A nanobody against the Mycoplasma ATP synthase epsilon chain

The starting design is a 113-residue nanobody that lies against the beta strands of the epsilon chain of Mycoplasma ATP synthase. Every structure and binding effect described here comes from computation, and none has been measured.

Target sequence: MTEDKNRTHLKIITPEGIFYDQPVSIVTVKTSEGYIGLQKGRVPIVGSIEISPLIIGTKGQDNYMDCAIAGGLLYADKDTVTIITDAVEEKSKIDINRAANEKLKAEKALKAQKDAAEILKLKFSLQKAINRINVGNR

Starting nanobody: DVQLQASGGGSVQAGGSLRLSCVASQNISTFVGMGWYRQVPGSQRERVALILGGYIYYAGSVEGRFTISRDNAKNSIYLQMNNLKPEDSAVYYCRAYHNGQYWGQGTQVTVSS

This is the structural model for those sequences.
Amino acid sequence: MTEDKNRTHLKIITPEGIFYDQPVSIVTVKTSEGYIGLQKGRVPIVGSIEISPLIIGTKGQDNYMDCAIAGGLLYADKDTVTIITDAVEEKSKIDINRAANEKLKAEKALKAQKDAAEILKLKFSLQKAINRINVGNR
Amino acid sequence: DVQLQASGGGSVQAGGSLRLSCVASQNISTFVGMGWYRQVPGSQRERVALILGGYIYYAGSVEGRFTISRDNAKNSIYLQMNNLKPEDSAVYYCRAYHNGQYWGQGTQVTVSS
Repeated sequence: MTEDKNRTHLKIITPEGIFYDQPVSIVTVKTSEGYIGLQKGRVPIVGSIEISPLIIGTKGQDNYMDCAIAGGLLYADKDTVTIITDAVEEKSKIDINRAANEKLKAEKALKAQKDAAEILKLKFSLQKAINRINVGNR
Repeated sequence: DVQLQASGGGSVQAGGSLRLSCVASQNISTFVGMGWYRQVPGSQRERVALILGGYIYYAGSVEGRFTISRDNAKNSIYLQMNNLKPEDSAVYYCRAYHNGQYWGQGTQVTVSS
């Protein structure tokens, strides 16, 4: 009720649809310049999000979510936060065993790969898998 | 369910200009953002220009030479590309962010020395 007046509106868009579209107290994301917290009243910012944890809300609150995000675009202003990403997953929905298998697969493929474009794809897959394991184990 | 139609590509000599157009199948006034990406064979698509909320972004390699614009009445965005260089040669794709993420078909831009 009163907390809705002090919230920023978070929208997270994936290729398949909207992952999140609600007011929140804070969003914590990793950018190229480190972790930042996005709250109501923010000076406008645009940037890229790293493959990293994504924290919605504050630990101990009902709306808290700990997510793995596979990078993306960030736009925020005084009232809104918009995140555009290829993939995002809430901690409890992460299949840690599959993420561990994807990590191993990427590591093995990197040892044999010499093509620069394929190496970049494999490094992305590896970073994504490591992040999902890290978030899923928290 | 959002369809995007890109056009305006072609061949031009270095130093020349081209204007790309992208028409959306829906009213773009409610879109979260729209922009242009480009891709050289063997590379990932890179963001060239973006309108996201009230913000306009340009890649450093095109800043000062390219201008993105939006015409809500025509459900269109444009990319004015001036002082073109051979390294600008690529397939250019229109993209939209709305209730999902959407791509248009590419339009080829070729800049000769």

Numbering is sequential along each chain and follows no antibody scheme. In CDR2, Leu52 and Tyr55 rest on the target's Tyr75, and Tyr55 also reaches its Val46. In CDR3, Tyr97 sits on the target's Ile84, while Gln101 hydrogen-bonds to the backbone of target residues Ile13 and Thr85 and lies against Thr14, Pro15 and Ile84. Val32 of CDR1 touches the target's Ile13, and the framework's Arg47 leans on its Leu73.

Round 1. For Y97E, in CDR3, the predicted binding outlook is strongly negative. The tyrosine ring covers the target's Ile84, whereas with glutamate the nanobody has no reliable placement at all. A carboxylate is costly to strip of water, and an isoleucine presumably offers nothing in return. Tyr97 stays.

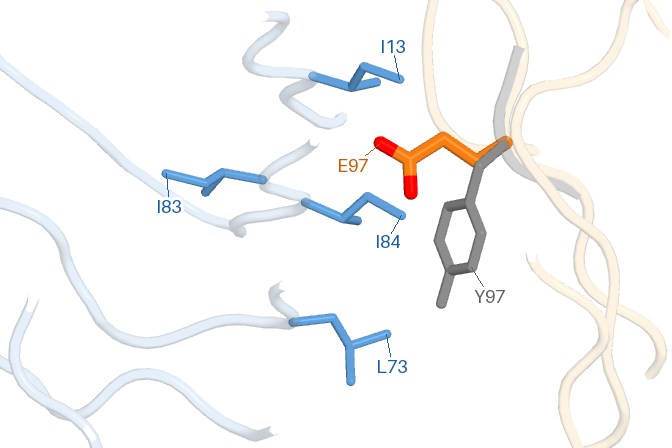
Y97E laid onto the earlier design's pose near target Ile13, Leu73 and Ile84, with the old side chain gray, the new one orange and the target's residues blue. The close-ups each come from a single predicted structure, whose polar contacts are dashed; some don't hold up in repeat predictions, and the text doesn't count them.

Round 2. There is reason to expect that Y97D and Q101Y together make binding much weaker. The pair replaces the ring on the target's Ile84 with a short acid and removes the glutamine that hydrogen-bonds to the target's backbone. No dependable complex emerges. Either swap could be responsible, though the aspartate echoes the glutamate of round 1, and neither is kept.

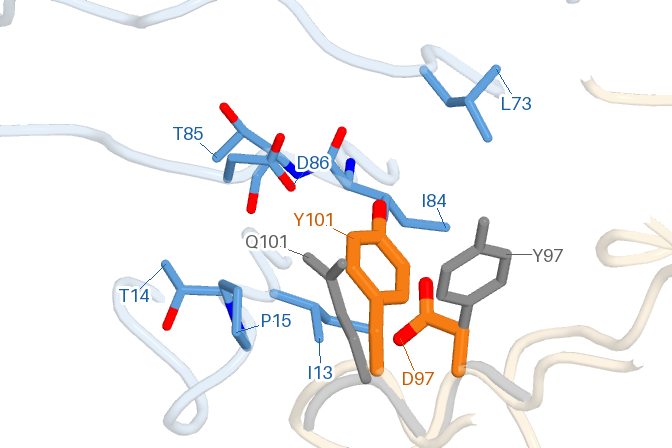
Y97D and Q101Y laid onto the earlier design's pose, with target Ile13, Pro15, Leu73, Ile84 and Thr85.

Round 3. With Q101A in place, the target is predicted to be engaged less well than by the starting design. Alanine still touches the target's Pro15 but gives up the hydrogen bonds to Ile13 and Thr85 and the contacts with Thr14 and Ile84. The binder's Tyr97 picks up the target's Ile13, evidently too little to compensate. Glutamine seems to supply both reach and a polar tip suited to exposed backbone, and it is retained.

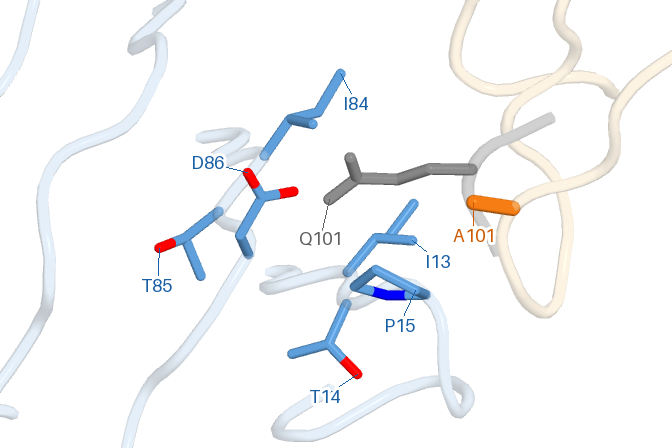
Q101A beside target Ile13, Thr14, Pro15, Ile84 and Thr85.

Round 4. Once Y97F is in the sequence, predicted affinity is higher. Phenylalanine sits on the target's Ile84 just as tyrosine does, so the contacts alone do not explain the gain. My reading is that the hydroxyl has no useful partner in this greasy spot and the bare ring is cheaper to bury. This becomes the best design so far.

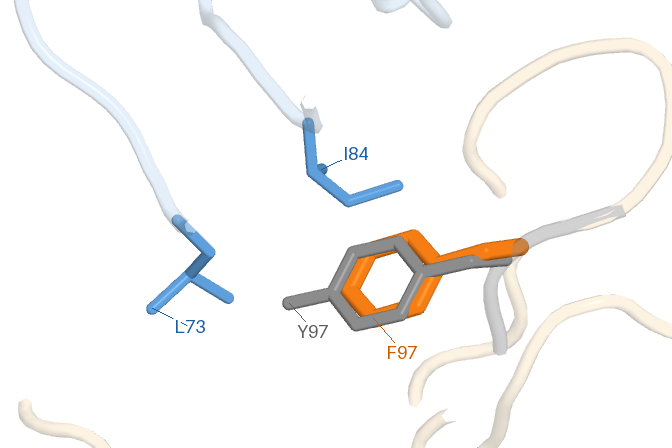
Y97F with target Leu73 and Ile84.

Round 5. If Y55V is applied to CDR2, modelled binding drops sharply. Tyr55 spans the target's Val46 and Tyr75, and with valine there the binder finds no settled position. Valine is hydrophobic too, so what goes missing is probably the length and flat face of the ring. The swap is discarded.

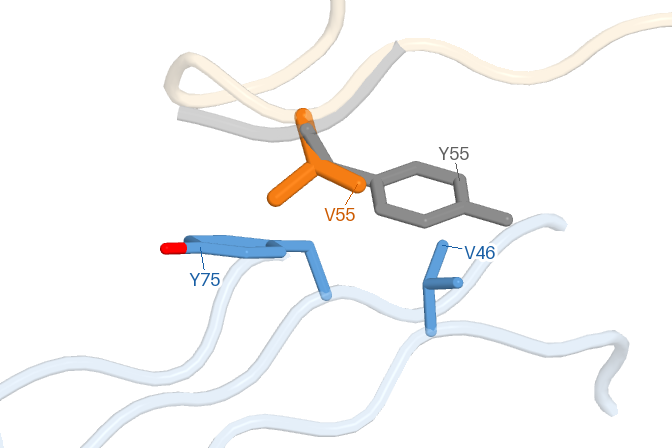
Y55V laid onto the earlier design's pose, next to target Val46 and Tyr75.

Round 6. For L52F with Y57M, both in CDR2, the computed outlook is positive. Where Leu52 touches only the target's Tyr75, Phe52 spreads across Val46, Leu73, Leu74, Tyr75, Thr82 and Ile84. Met57 reaches the target's Val46, whereas Tyr57 has no lasting contact. Nearby, the backbone of the binder's Gly53 now hydrogen-bonds to the target's Tyr75, Tyr55 gains the target's Pro44, and Phe97 takes up the target's Leu73 as Arg47 lets go of it. Fuller coverage of the hydrophobic sheet is the likely explanation, but the credit cannot be divided between the swaps. Both are carried forward.

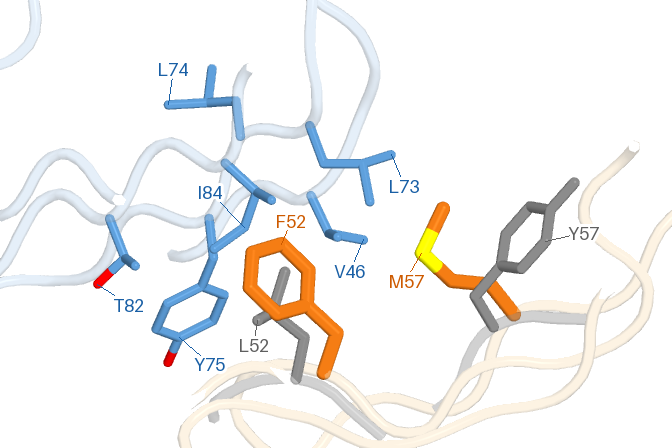
L52F and Y57M against target Val46, Leu73, Leu74, Tyr75, Thr82 and Ile84.

Round 7. We can expect F97L to make binding much weaker. Leucine keeps the target's Ile84 but loses Leu73, and the binder's Tyr55 slips off the target's Pro44. Being nonpolar is apparently not enough at position 97, where a flat ring seems better able to bridge the two aliphatic side chains. Phe97 remains.

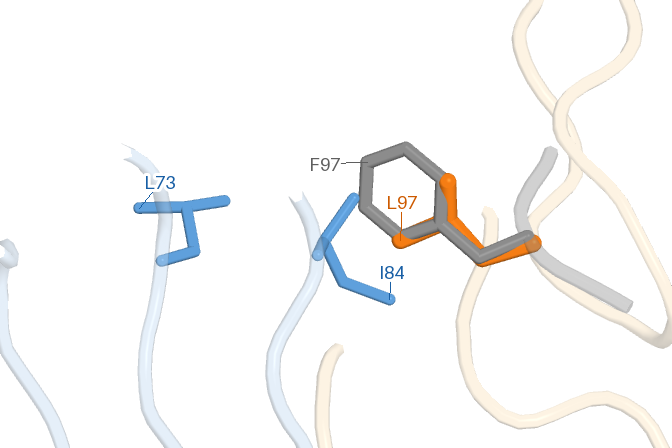
F97L with target Leu73 and Ile84.

Round 8. With Y55T and F97V in place, the modelled binder engages the target far less well than the best design so far. Small branched side chains replace the ring on the target's Pro44, Val46 and Tyr75 and the ring on its Leu73 and Ile84, and no trustworthy arrangement results. Shrinking either position alone has already been costly, so both may contribute. The pair is set aside.

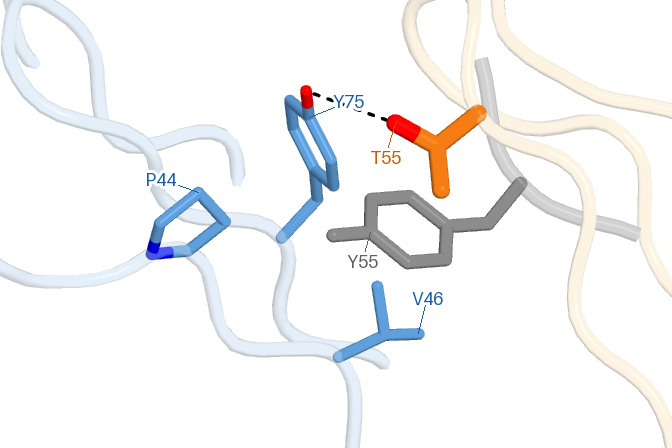
Y55T, one of this round's swaps, near target Pro44, Val46 and Tyr75.

Round 9. Once G53K is in CDR2, computed affinity rises. The backbone hydrogen bond from Gly53 to the target's Tyr75 gives way to contact between the lysine and that tyrosine, and the binder's Tyr55 loses the target's Pro44. No salt bridge appears for the lysine, so the benefit may come from laying its long aliphatic stem along the ring. Lys53 joins the best design so far.

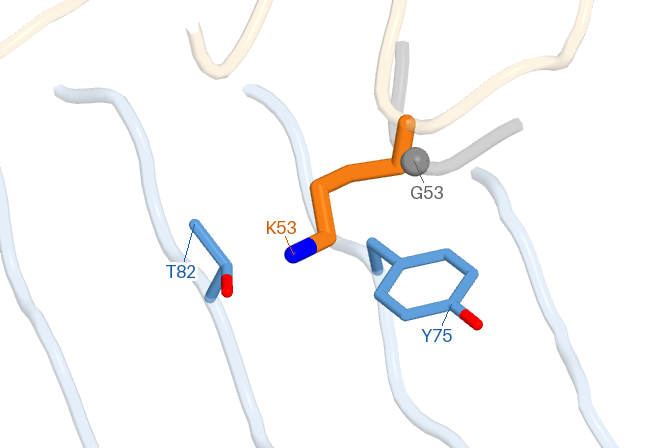
G53K beside target Tyr75 and Thr82.

Round 10. If Y55K and G100P are applied together, predicted binding falls steeply. Tyr55 covers the target's Val46 and Tyr75, while Gly100 in CDR3 only grazes its Ile13, Thr14 and Gly17. The variant cannot be placed with any certainty. Lysine removes the ring and brings charge to a nonpolar patch, and proline could distort the backbone just before Gln101, but these effects cannot be separated. Neither swap stays.

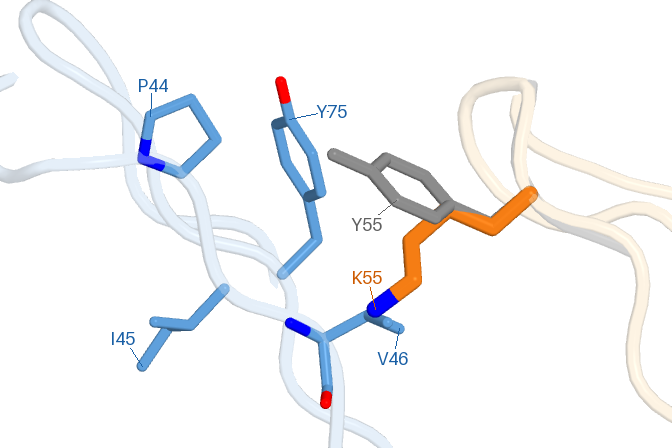
Y55K, one of this round's swaps, laid onto the earlier design's pose near target Pro44, Val46 and Tyr75.

Round 11. For F97Y, the predicted outlook is negative. The restored tyrosine holds the target's Ile84 but not Leu73. The binder's Val32 gains a contact with that same Ile84, while a salt bridge that the best design so far makes between its Arg95 and the target's Asp86 disappears. This mirrors round 4 in a changed background and supports the idea that the hydroxyl fits poorly here. Phenylalanine is kept.

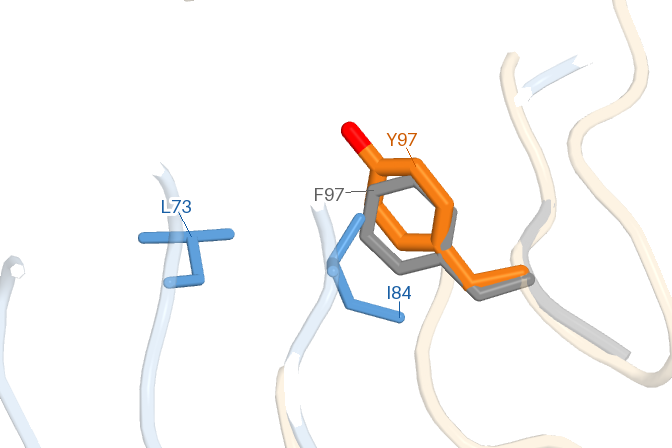
F97Y with target Leu73 and Ile84.

Round 12. The expectation for F52Y with F97D is much weaker binding. Phe52 lies across the target's Val46, Leu73, Leu74, Tyr75 and Ile84, and Phe97 shares Leu73 and Ile84. With a hydroxyl on one and an acid replacing the other, no credible complex forms. An acid at position 97 could account for this by itself, so we learn little about tyrosine at 52. Both swaps are dropped.

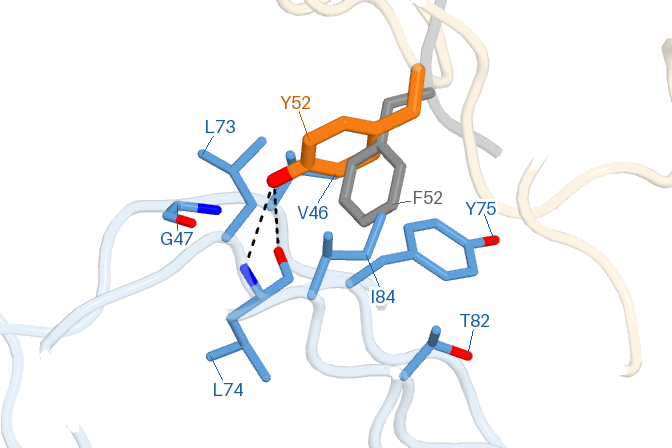
F52Y, one of this round's swaps, among target Val46, Leu73, Leu74, Tyr75 and Ile84.

Round 13. With K53V and F97W in place, the target is predicted to be held far less well than by the best design so far. Valine still touches the target's Tyr75, as lysine does, and tryptophan keeps Ile84 but loses Leu73. The binder's Gln101 also loses its hydrogen bond to the target's Ile13 and its contacts with Thr14 and Ile84. The bulky indole may be displacing CDR3, although a cost from the valine cannot be excluded. Lys53 and Phe97 stay.

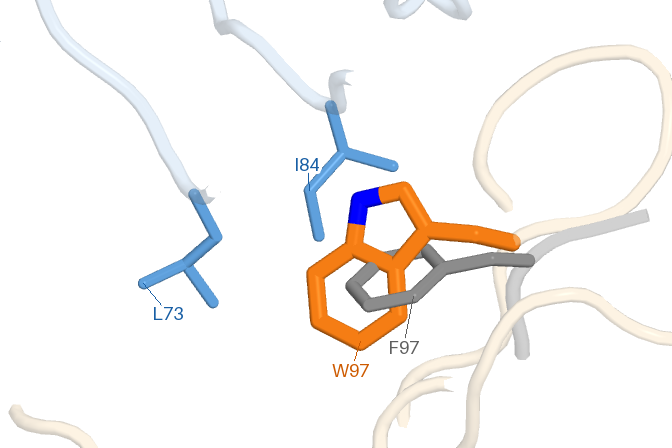
F97W, one of this round's swaps, with target Leu73 and Ile84.

Round 14. Once G100W is in the sequence, modelled affinity is much lower. Glycine only brushes the target's Ile13, Thr14 and Gly17, whereas tryptophan settles against Glu16 and Gly17. Meanwhile Phe97 comes off the target's Leu73, Gln101 off its Ile84, and the framework's Gln44 off its helical Lys121. New contact at the rim seems to be bought by unseating more valuable ones, and Gly100 is retained.

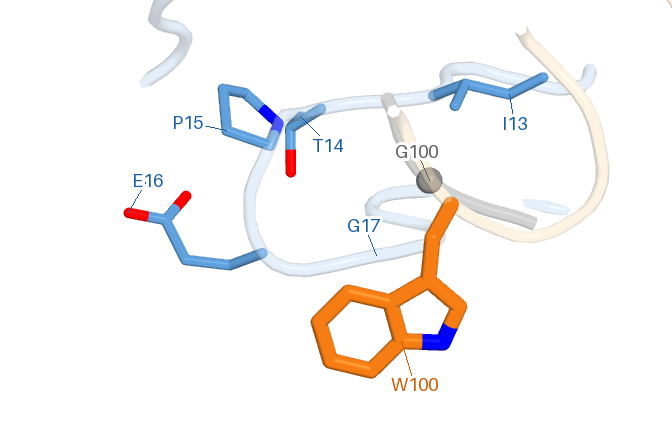
G100W beside target Ile13, Thr14, Glu16 and Gly17.

Round 15. If F52S and N99D are applied, binding is predicted to go down a long way. Serine removes the ring covering the target's Val46, Leu73, Leu74, Tyr75 and Ile84, and aspartate adds a charge where Asn99 of CDR3 just skims the target's Ile13, Gly17 and Ile18. The binder is left without a well-defined position. I suspect the lost ring, given how much it covers, but neither swap is tested alone, and neither is kept.

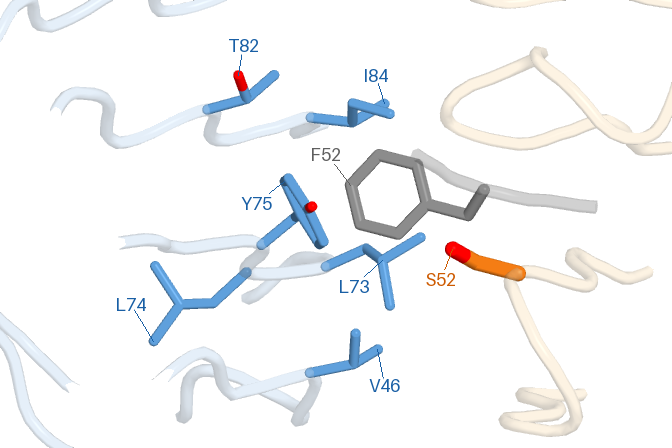
F52S, one of this round's swaps, facing target Val46, Leu73, Leu74, Tyr75 and Ile84.

The best design overall is the one from round 9, carrying L52F, G53K, Y57M and Y97F. It is predicted to bind far better than the start, and its interface is modelled with confidence.

Final nanobody: DVQLQASGGGSVQAGGSLRLSCVASQNISTFVGMGWYRQVPGSQRERVALIFKGYIMYAGSVEGRFTISRDNAKNSIYLQMNNLKPEDSAVYYCRAFHNGQYWGQGTQVTVSS

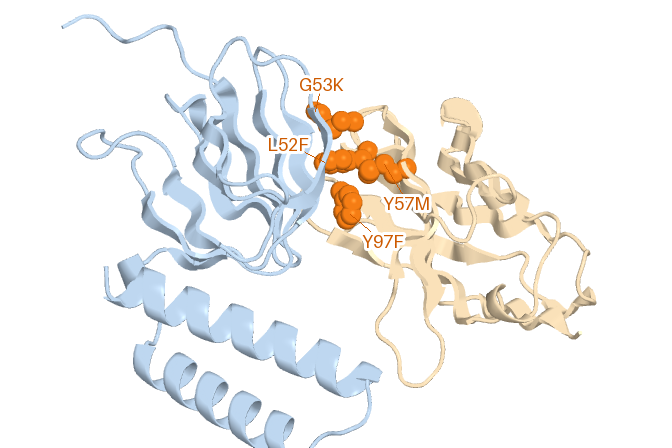
The whole final complex, with the target pale blue, the binder pale orange and the side chains that differ from the start as orange spheres.

The predictions favor a binder that covers the target's hydrophobic strand surface, from Val46 across Leu73 and Tyr75 to Ile84, with well-fitted rings. On the nanobody that means phenylalanine at 97, the best-tested preference, tyrosine at 55, and phenylalanine at 52 together with methionine at 57. Lysine is preferred to glycine at 53, against the target's Tyr75. Around this core, the models favor Gln101 for hydrogen bonds to the target's backbone at Ile13 and Thr85, and glycine at 100. The best design also has Arg95 paired with the target's Asp86, Val32 on its Ile13 and Gln44 on its Lys121, though none of these positions is varied.

The predictions argue against an acid, a hydroxyl or a smaller aliphatic side chain at 97, against shrinking 55 or 101, and against bulk at 100. Tryptophan at 97, proline at 100 and polar replacements at 52 also look unpromising, but each is seen only alongside another swap.